# Designing a minibinder against an AcrR family regulator

Target, an AcrR family DNA-binding transcriptional regulator from Micromonosporaceae: MSRSTENQTPGFTTREVTTEPMSAESDWREYGPLEFPRILDAALQAFYEHGYHGTTTRDLARRSGLSVPGVYHYYPSKQDILFDLMTVIIDELLVRSRQALATASADPRSQFDALVESLLRFHMYRRTGAMVSTAELRSLEPDNRARYVAKRDEQQRMLDGVILDGVRDGVFATAYPKDASRAIASLCVGVASWYRPDGTLPVDALLDRYLTIARSIVGISGETASGRSR

Starting binder, 89 residues: MSRSGFDEEEARSLIRRLIRLIDESGIADIRDMKWYKRRLRFMLSQPLSEETIRTIILLAKHILPEVKNPEVREQLEEVIRRLEEAARR

In silico complex, binder last:
Amino acid sequence: MSRSTENQTPGFTTREVTTEPMSAESDWREYGPLEFPRILDAALQAFYEHGYHGTTTRDLARRSGLSVPGVYHYYPSKQDILFDLMTVIIDELLVRSRQALATASADPRSQFDALVESLLRFHMYRRTGAMVSTAELRSLEPDNRARYVAKRDEQQRMLDGVILDGVRDGVFATAYPKDASRAIASLCVGVASWYRPDGTLPVDALLDRYLTIARSIVGISGETASGRSR
Amino acid sequence: MSRSGFDEEEARSLIRRLIRLIDESGIADIRDMKWYKRRLRFMLSQPLSEETIRTIILLAKHILPEVKNPEVREQLEEVIRRLEEAARR
């Protein structure tokens, strides 16, 4: 079991092959605590609490347990810290989205459900990072902003593609697939602003409700997906 | 075909060597180093771009001050230098 991290005899052949690996392919739904380096963890909290412009490098040094020169050894500027933080956050979103699509059945309905669930879970379990990313996009300098936006566009193209495939195959009935895609993305992003873990609804109930709404937006055809209905 | 300024095969080889140097350094179990190593593995599993190489160089520079073994540190510095050269091609 994972708790079997008992010490092995020193110098002995380490043929411990019975250590159960964490599941490599099922992790897109599973959220553990963030394990950011001290500087990025400090930045996440400080930017969330006071904003990018309201946070100083001295404050980041204090929060991370580094001297100001120590912070500058790792990052030449506060802008570099913000950009790296936002990059790490969106890269996790992209990884989880790709894993959701890769493990779901290939049909458009299954791809849609998995991708929308992945987006919803991300904005529930990574809400602080999602909120900082939304709030501080305008704080990125033009080159960094363009690089970040390219990753946002990659995420959007995943959702666009799934919805367009579903319309092509007669699974989704929406007349406005790109607008439906943007509406669903906005709905998922918005969860970060109001979701609270100690709220009255369990995560699974919120997911079911929001997936139902998303399916309504794309107009899921009510039959066997063979296209003989309607 | 656009020259992206790097040799992808060489860059991937250097990144693998970077990960091995972290393991050999004895620092891999330190909180921040575990995260940096996971991030490097993630980046190796993705398409490489000039931006990705520059990010890897930044991460390697985060690791460098934590490496106390002078032999490993020198090797790490050499890998960083070669990655910088690869990013320019």
């Amino acid at each position: 079991m994972s708790r079997s991290t008992e010490n092995q005899t020193p110098g002995f052949t380490t043929r411990e092959v019975t250590t159960e690996p964490m599941s490599a392919e099922s992790d897109w739904r599973e959220y553990g605590p963030l394990e950011f380096p001290r500087i990025l963890d400090a930045a996440l909290q400080a930017f969330y609490e006071h904003g990018y412009h309201g946070t100083t490098t001295r404050d980041l040094a204090r929060r991370s347990g580094l001297s100001v020169p120590g912070v500058y050894h790792y990052y030449p500027s506060k802008q570099d810290i913000l950009f790296d933080l936002m990059t790490v956050i969106i890269d996790e979103l992209l990884v989880r989205s790709r894993q959701a699509l890769a493990t779901a059945s290939a049909d458009p309905r299954s791809q849609f459900d998995a991708l929308v669930e992945s987006l919803l879970r991300f904005h529930m379990y990574r809400r602080t990072g999602a909120m900082v990313s939304t709030a501080e996009l305008r704080s990125l300098e033009p080159d960094n902003r363009a690089r970040y936006v390219a990753k946002r566009d990659e995420q959007q193209r995943m959702l666009d593609g799934v919805i367009l495939d579903g319309v092509r195959d007669g699974v989704f009935a929406t007349a406005y697939p790109k607008d439906a895609s943007r509406a669903i993305a906005s709905l998922c992003v918005g969860v970060a602003s109001w979701y609270r873990p100690d709220g009255t609804l369990p995560v699974d109930a919120l997911l079911d409700r929001y997936l139902t709404i998303a399916r309504s937006i794309v107009g899921i055809s009510g039959e066997t997906a063979s296209g003989r209905s309607r | 075909m656009s020259r992206s300024g790097f040799d992808e095969e060489e860059a991937r080889s250097l990144i693998r060597r970077l990960i091995r140097l972290i393991d050999e350094s004895g620092i891999a179990d330190i909180r921040d180093m575990k995260w940096y190593k996971r991030r490097l593995r993630f980046m190796l599993s993705q398409p490489l771009s000039e931006e990705t190489i520059r990010t890897i160089i930044l991460l390697a520079k985060h690791i460098l001050p934590e490496v106390k073994n002078p032999e490993v540190r020198e090797q790490l510095e050499e890998v960083i230098r070669r990655l910088e050269e690869a990013a320019r091609r």

The binder's helix 2 lies across target F36, P37 and R38 and a helical surface bearing D84, V88, D91 and V95. Its helix 3 reaches target H73, Y74, Y75 and R147.

Every structure here, like every gain, loss or tie, is computed rather than measured. Each round mutates the best binder so far, called the reference.

## The N-terminal loop and helix 2

Round 1. What does R3S do in the N-terminal loop?

Result: It is predicted to be harmless, and the reference stays. Neither side chain holds a contact with the target. Elsewhere, binder F42 gains packing on target M22, while binder P65 and E66 let go of target H73 and Y74.

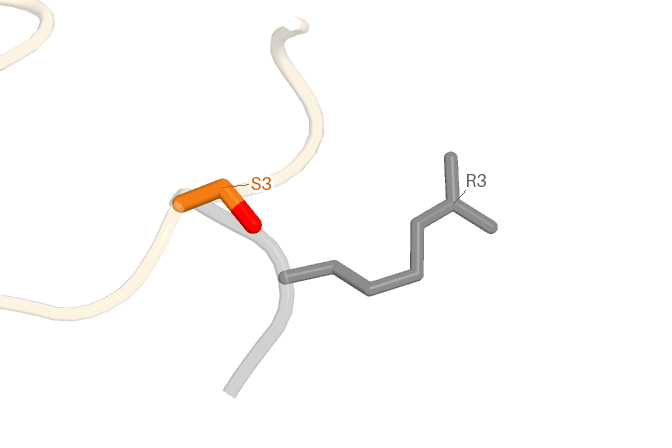
R3S, with the old binder overlaid on the new pose and no target residue in range; close-ups show old side chains gray, new ones orange and target residues blue. In every panel, a dashed line is a polar contact in that particular model; the description keeps to bonds found in a majority of the models.

Round 2. How does D32W fare in helix 2?

Result: Predicted affinity is much lower. Binder D32 packs on target P37 and grips target R38 through both a backbone hydrogen bond and a salt bridge. Tryptophan is bulky and uncharged, and the variant cannot be placed reliably.

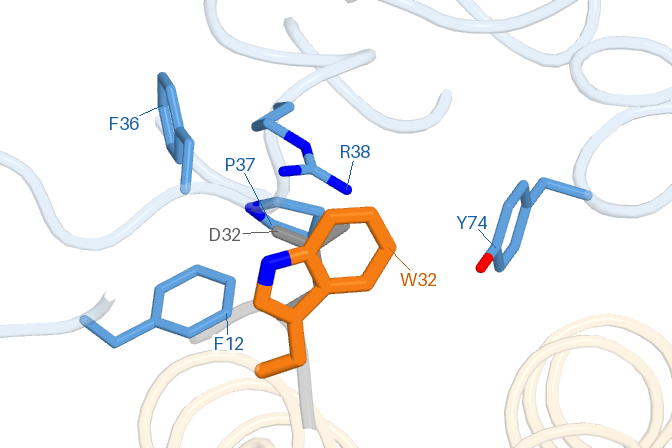
D32W with target F12, F36, P37, R38 and Y74.

Round 3. What about D32Y?

Result: The modelled interface deteriorates sharply, leaving the binding mode uncertain. Tyrosine can form hydrogen bonds, but probably cannot replace a compact carboxylate beside target R38.

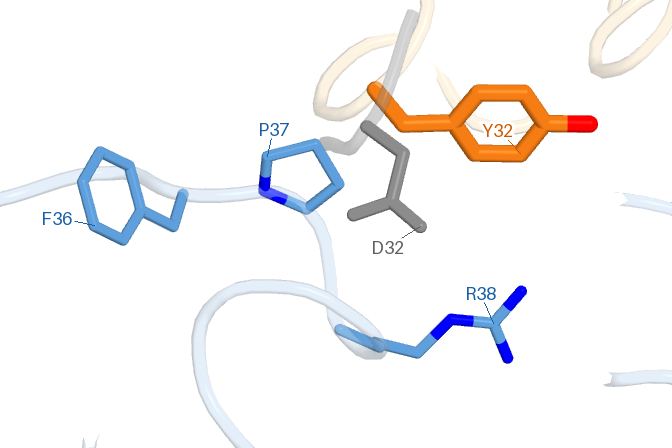
D32Y overlaid on the earlier pose, with target F36, P37 and R38.

Round 4. What follows from Y36G/F42W, both in helix 2?

Result: The pair is predicted to impair binding severely, and no dependable pose emerges. Binder Y36 packs on target P37, and binder F42 on target D91 and V95. Glycine removes a ring and tends to loosen helices, while tryptophan may crowd its neighbours. Either could be responsible.

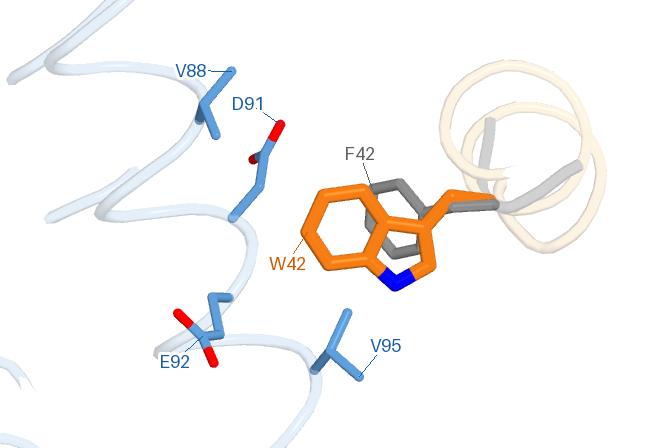
F42W overlaid on the earlier pose, with target V88, D91, E92 and V95.

## Polar contacts along the interface

Round 5. What does R31M/E66F do, in helices 2 and 3?

Result: Predicted affinity is far lower, with no trustworthy placement. Binder R31 hydrogen-bonds to the backbone of target F36, and binder E66 to target Y74. Neither hydrophobic replacement offers the same polar group, though their separate costs are unknown.

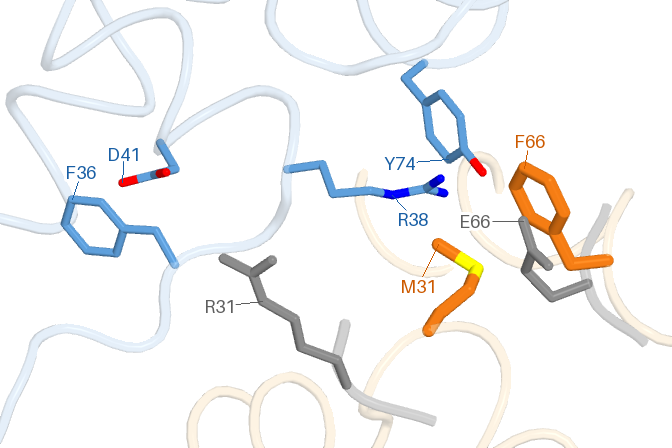
R31M/E66F overlaid on the earlier pose, with target F36, R38, D41 and Y74.

Round 6. How does Q46S/E66N fare, in the loop after helix 2 and in helix 3?

Result: It is predicted to be harmful, and the pose is doubtful. Binder Q46 hydrogen-bonds to target R98, as binder E66 does to target Y74. Both replacements are polar but shorter, so one or both may fall short of their partners.

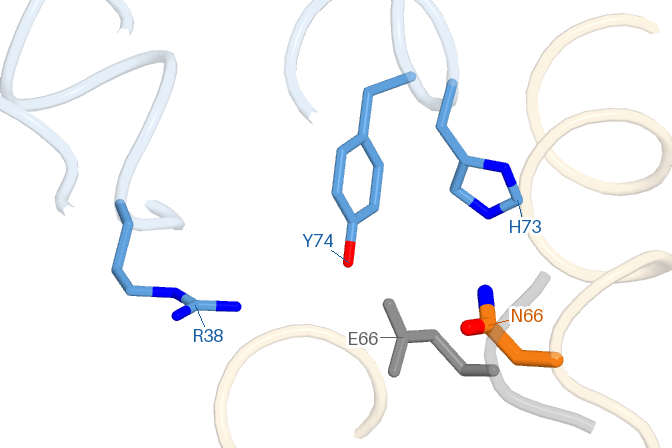
E66N with target R38, H73 and Y74.

## From the N-terminal loop to helix 3

Round 7. What does D7S do in the N-terminal loop?

Result: Predicted affinity is higher, and D7S joins the reference. Position 7 has no lasting target contact before or after. The binder shifts, adding P65 packing on target Y74 but losing the hydrogen bonds from H62 and E66 to that tyrosine. These contacts do not explain the gain.

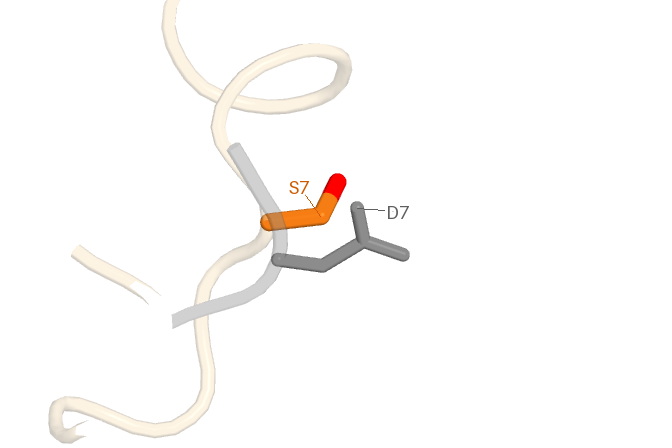
D7S, with no target residue near enough to draw.

Round 8. What comes of D32H/H62E, in helices 2 and 3?

Result: The modelled interface deteriorates greatly, and no pose is convincing. Histidine at 32 gives up the negative charge facing target R38, while glutamate at 62 removes a ring that packs on target Y74 and Y75. Both losses could contribute.

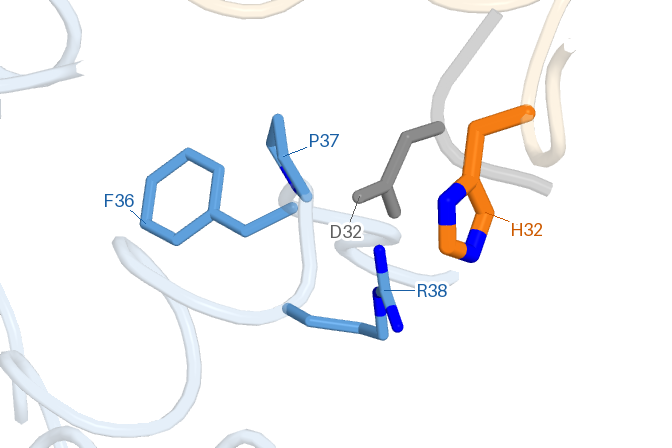
D32H overlaid on the earlier pose, with target F36, P37 and R38.

Round 9. How does L58E fare in helix 3?

Result: It is predicted to be very harmful, and the binder's position becomes unclear. Binder L58 packs on target Y75 and D84. Glutamate would probably bury a negative charge beside that aspartate, at the expense of hydrophobic packing.

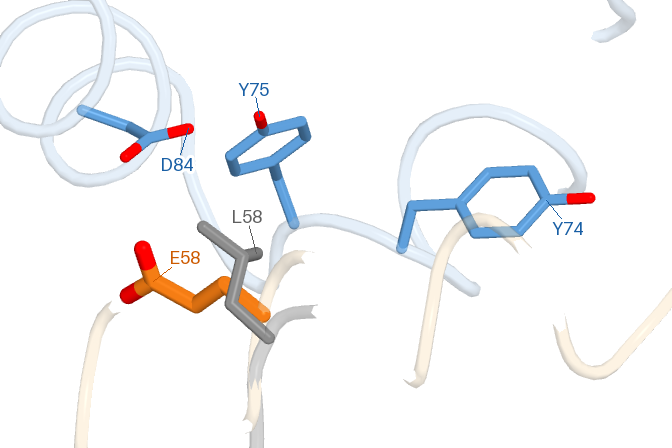
L58E overlaid on the earlier pose, with target Y74, Y75 and D84.

Round 10. What does P65I do, farther along helix 3?

Result: Predicted affinity is much higher, and P65I is carried forward. Like proline, isoleucine packs on target H73 and Y74, but it may cover their rings better and let the helix settle differently. The pose shifts: binder Q46 packs on target V95, binder H62 regains its bond to the target Y74 backbone, and binder E66 forms a salt bridge with target R38.

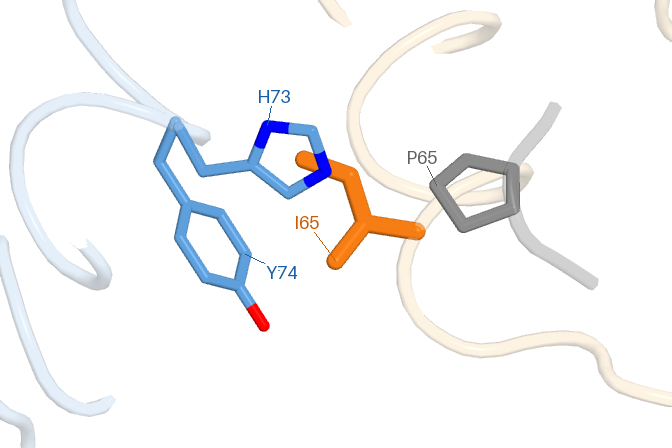
P65I with target H73 and Y74.

## Helix 2 and its neighbours

Round 11. What follows from F42H/E66I, in helices 2 and 3?

Result: The pair is predicted to impair binding greatly. Where binder F42 packed on target D91 and V95, the more polar histidine only grazes V95. Isoleucine at 66 merely brushes target Y74, losing both the hydrogen bond to it and the salt bridge to target R38. The blame cannot be divided.

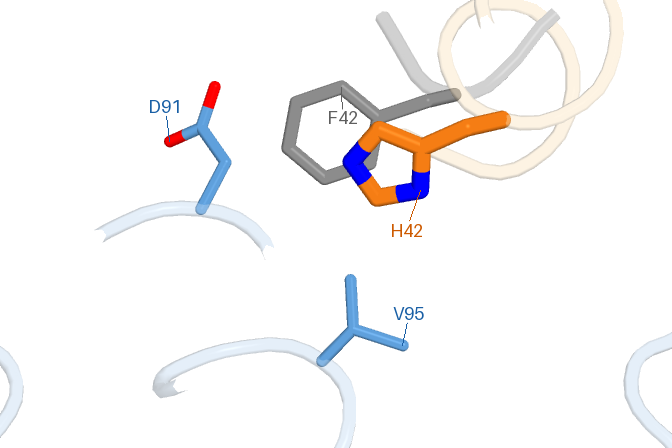
F42H with target D91 and V95.

Round 12. How does D32S/Q46N fare, in helix 2 and the following loop?

Result: Predicted affinity is lower. Serine at 32 keeps none of the aspartate's contacts, and the shorter asparagine at 46 hardly reaches target V95 and R98. Binder Y36 and R39 also lose packing, and E66 its salt bridge. Either mutation may contribute.

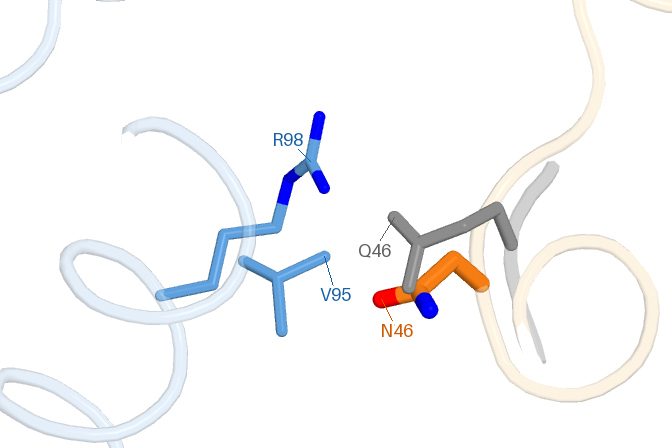
Q46N with target V95 and R98.

Round 13. What does W35Y/E51D do, in helices 2 and 3?

Result: The modelled interface is about as good, so the reference stands. Tyrosine at 35 keeps target F36 and P37, trading L40 and V88 for P21. Aspartate at 51 loses packing on target R147 but retains the salt bridge. Preserving the ring and the charge may be enough.

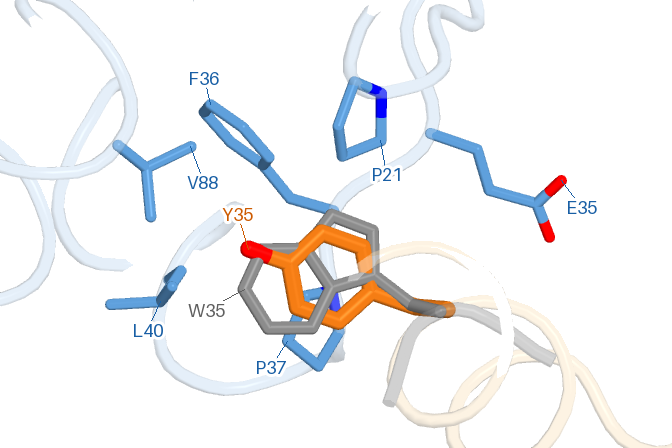
W35Y with target P21, E35, F36, P37, L40 and V88.

Round 14. What happens with R39E in helix 2?

Result: It is predicted to impair binding. Binder R39 forms a salt bridge with target D84 and packs on target V88. Glutamate, probably repelled by D84, pairs with target R15 instead. The pose shifts and binder Q46 leaves target V95, so the new bridge appears to be poor compensation.

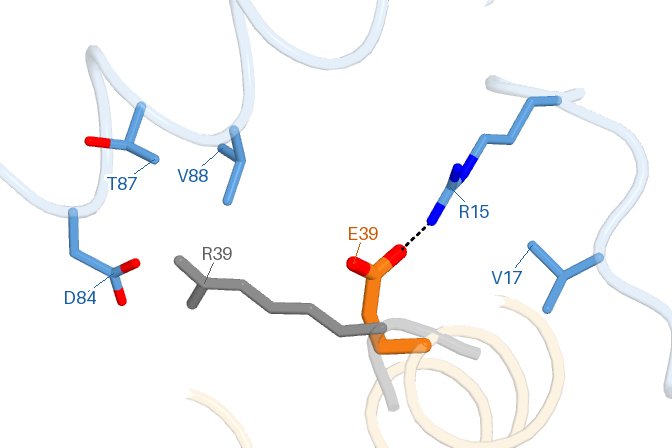
R39E with target R15, V17, D84, T87 and V88.

Round 15. How does D32T fare in helix 2?

Result: The modelled interface deteriorates. Threonine makes no stable target contact, and the binder moves, losing Y36 packing on target P37 and the salt bridges from R31 to target D41 and from E66 to target R38. Small and large replacements alike lack aspartate's charge, which suggests that it anchors this region.

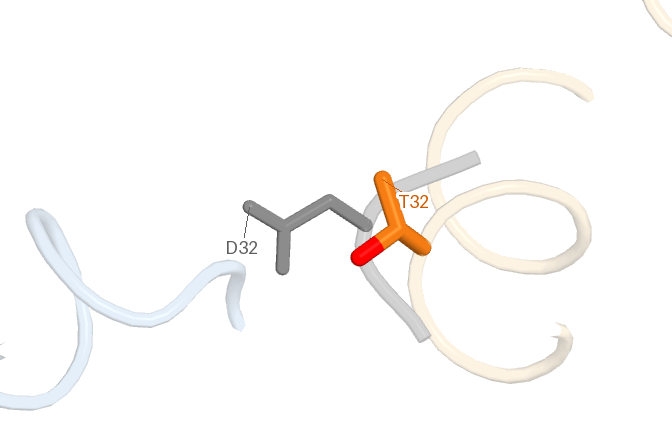
D32T, with the old binder overlaid on the new pose and no target residue in range.

Round 16. What does S2N/F42M do, in the N-terminal loop and helix 2?

Result: It is predicted to improve binding, and both mutations enter the reference. Position 2 stays clear of the target. Methionine at 42 keeps the packing on target V95 and drops that on D91. A flexible hydrophobic chain may fit here better than a ring, but neither mutation is tested alone.

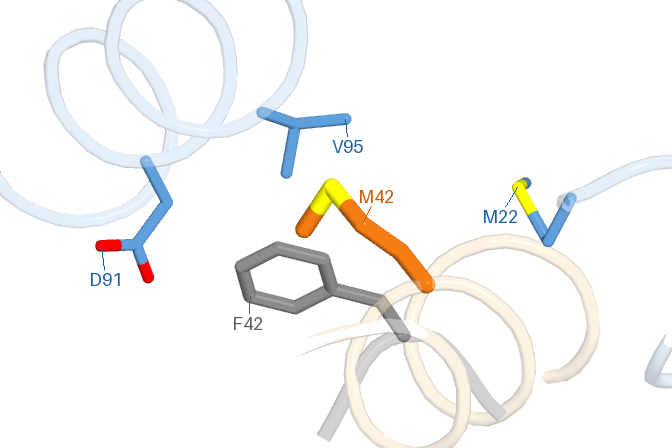
F42M with target M22, D91 and V95.

## Position 51 and the terminal loops

Round 17. What comes of R3S/E51A, in the N-terminal loop and helix 3?

Result: Predicted affinity is essentially unchanged, and the pair is not kept. Position 3 still has no target partner. Alanine at 51 gives up both the packing and the salt bridge with target R147, suggesting that this pairing adds little.

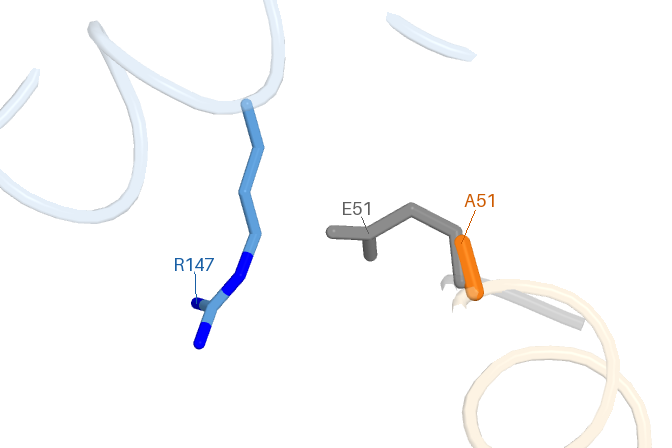
E51A with target R147.

Round 18. What does R3S/R89Q do, in the two terminal loops?

Result: It is predicted to be harmless, and the reference stays. The pose shifts, but neither position engages the target before or after, so these charges seem dispensable.

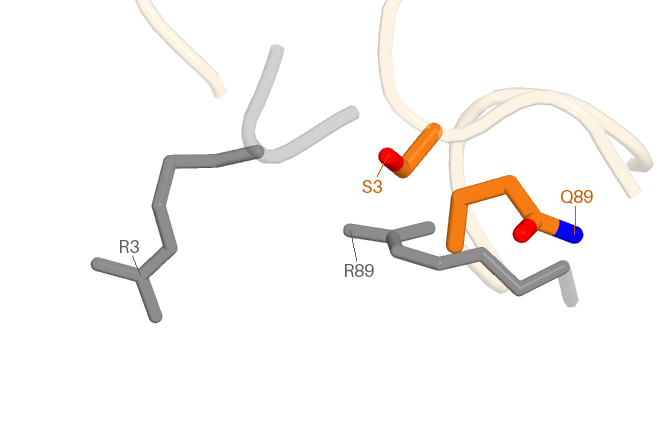
R3S/R89Q, with the old binder overlaid on the new pose and no target residue in range.

## What the target wants

The best design carries S2N/D7S/F42M/P65I. Its interface is modelled with confidence, and its predicted affinity is far higher than that of the starting binder.

Final sequence: MNRSGFSEEEARSLIRRLIRLIDESGIADIRDMKWYKRRLRMMLSQPLSEETIRTIILLAKHILIEVKNPEVREQLEEVIRRLEEAARR

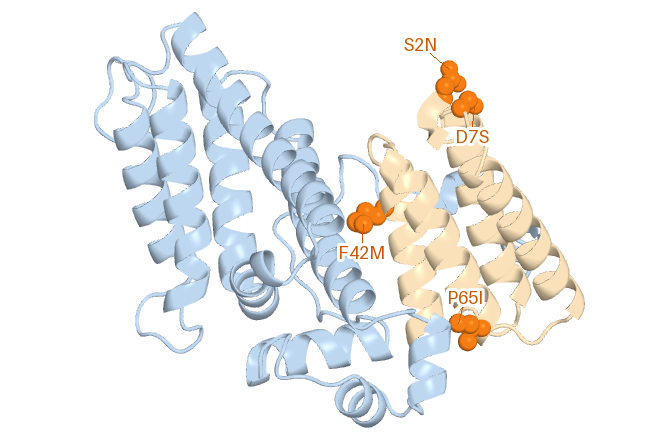
The final complex, with the target pale blue, the binder pale orange and side chains that differ from the start as orange spheres.

The predictions favor aspartate at binder position 32, facing target R38, and arginine at 39, facing target D84. They favor hydrophobic side chains on helix 3: leucine at 58, near target D84, and isoleucine at 65, against target H73 and Y74.

Evidence from paired mutations is less direct. It supports methionine at binder position 42, on target V95, and an aromatic ring at 35, on target F36 and P37. It also argues for keeping binder R31, Y36, Q46, H62 and E66, which supply ring packing or polar contacts. Binder positions 3, 51 and 89 appear tolerant, and serine at 7 is favored for reasons the contacts leave open.

The predictions count most clearly against replacing binder D32, especially with a large ring, and against placing a negative charge at 39 or 58, beside target D84.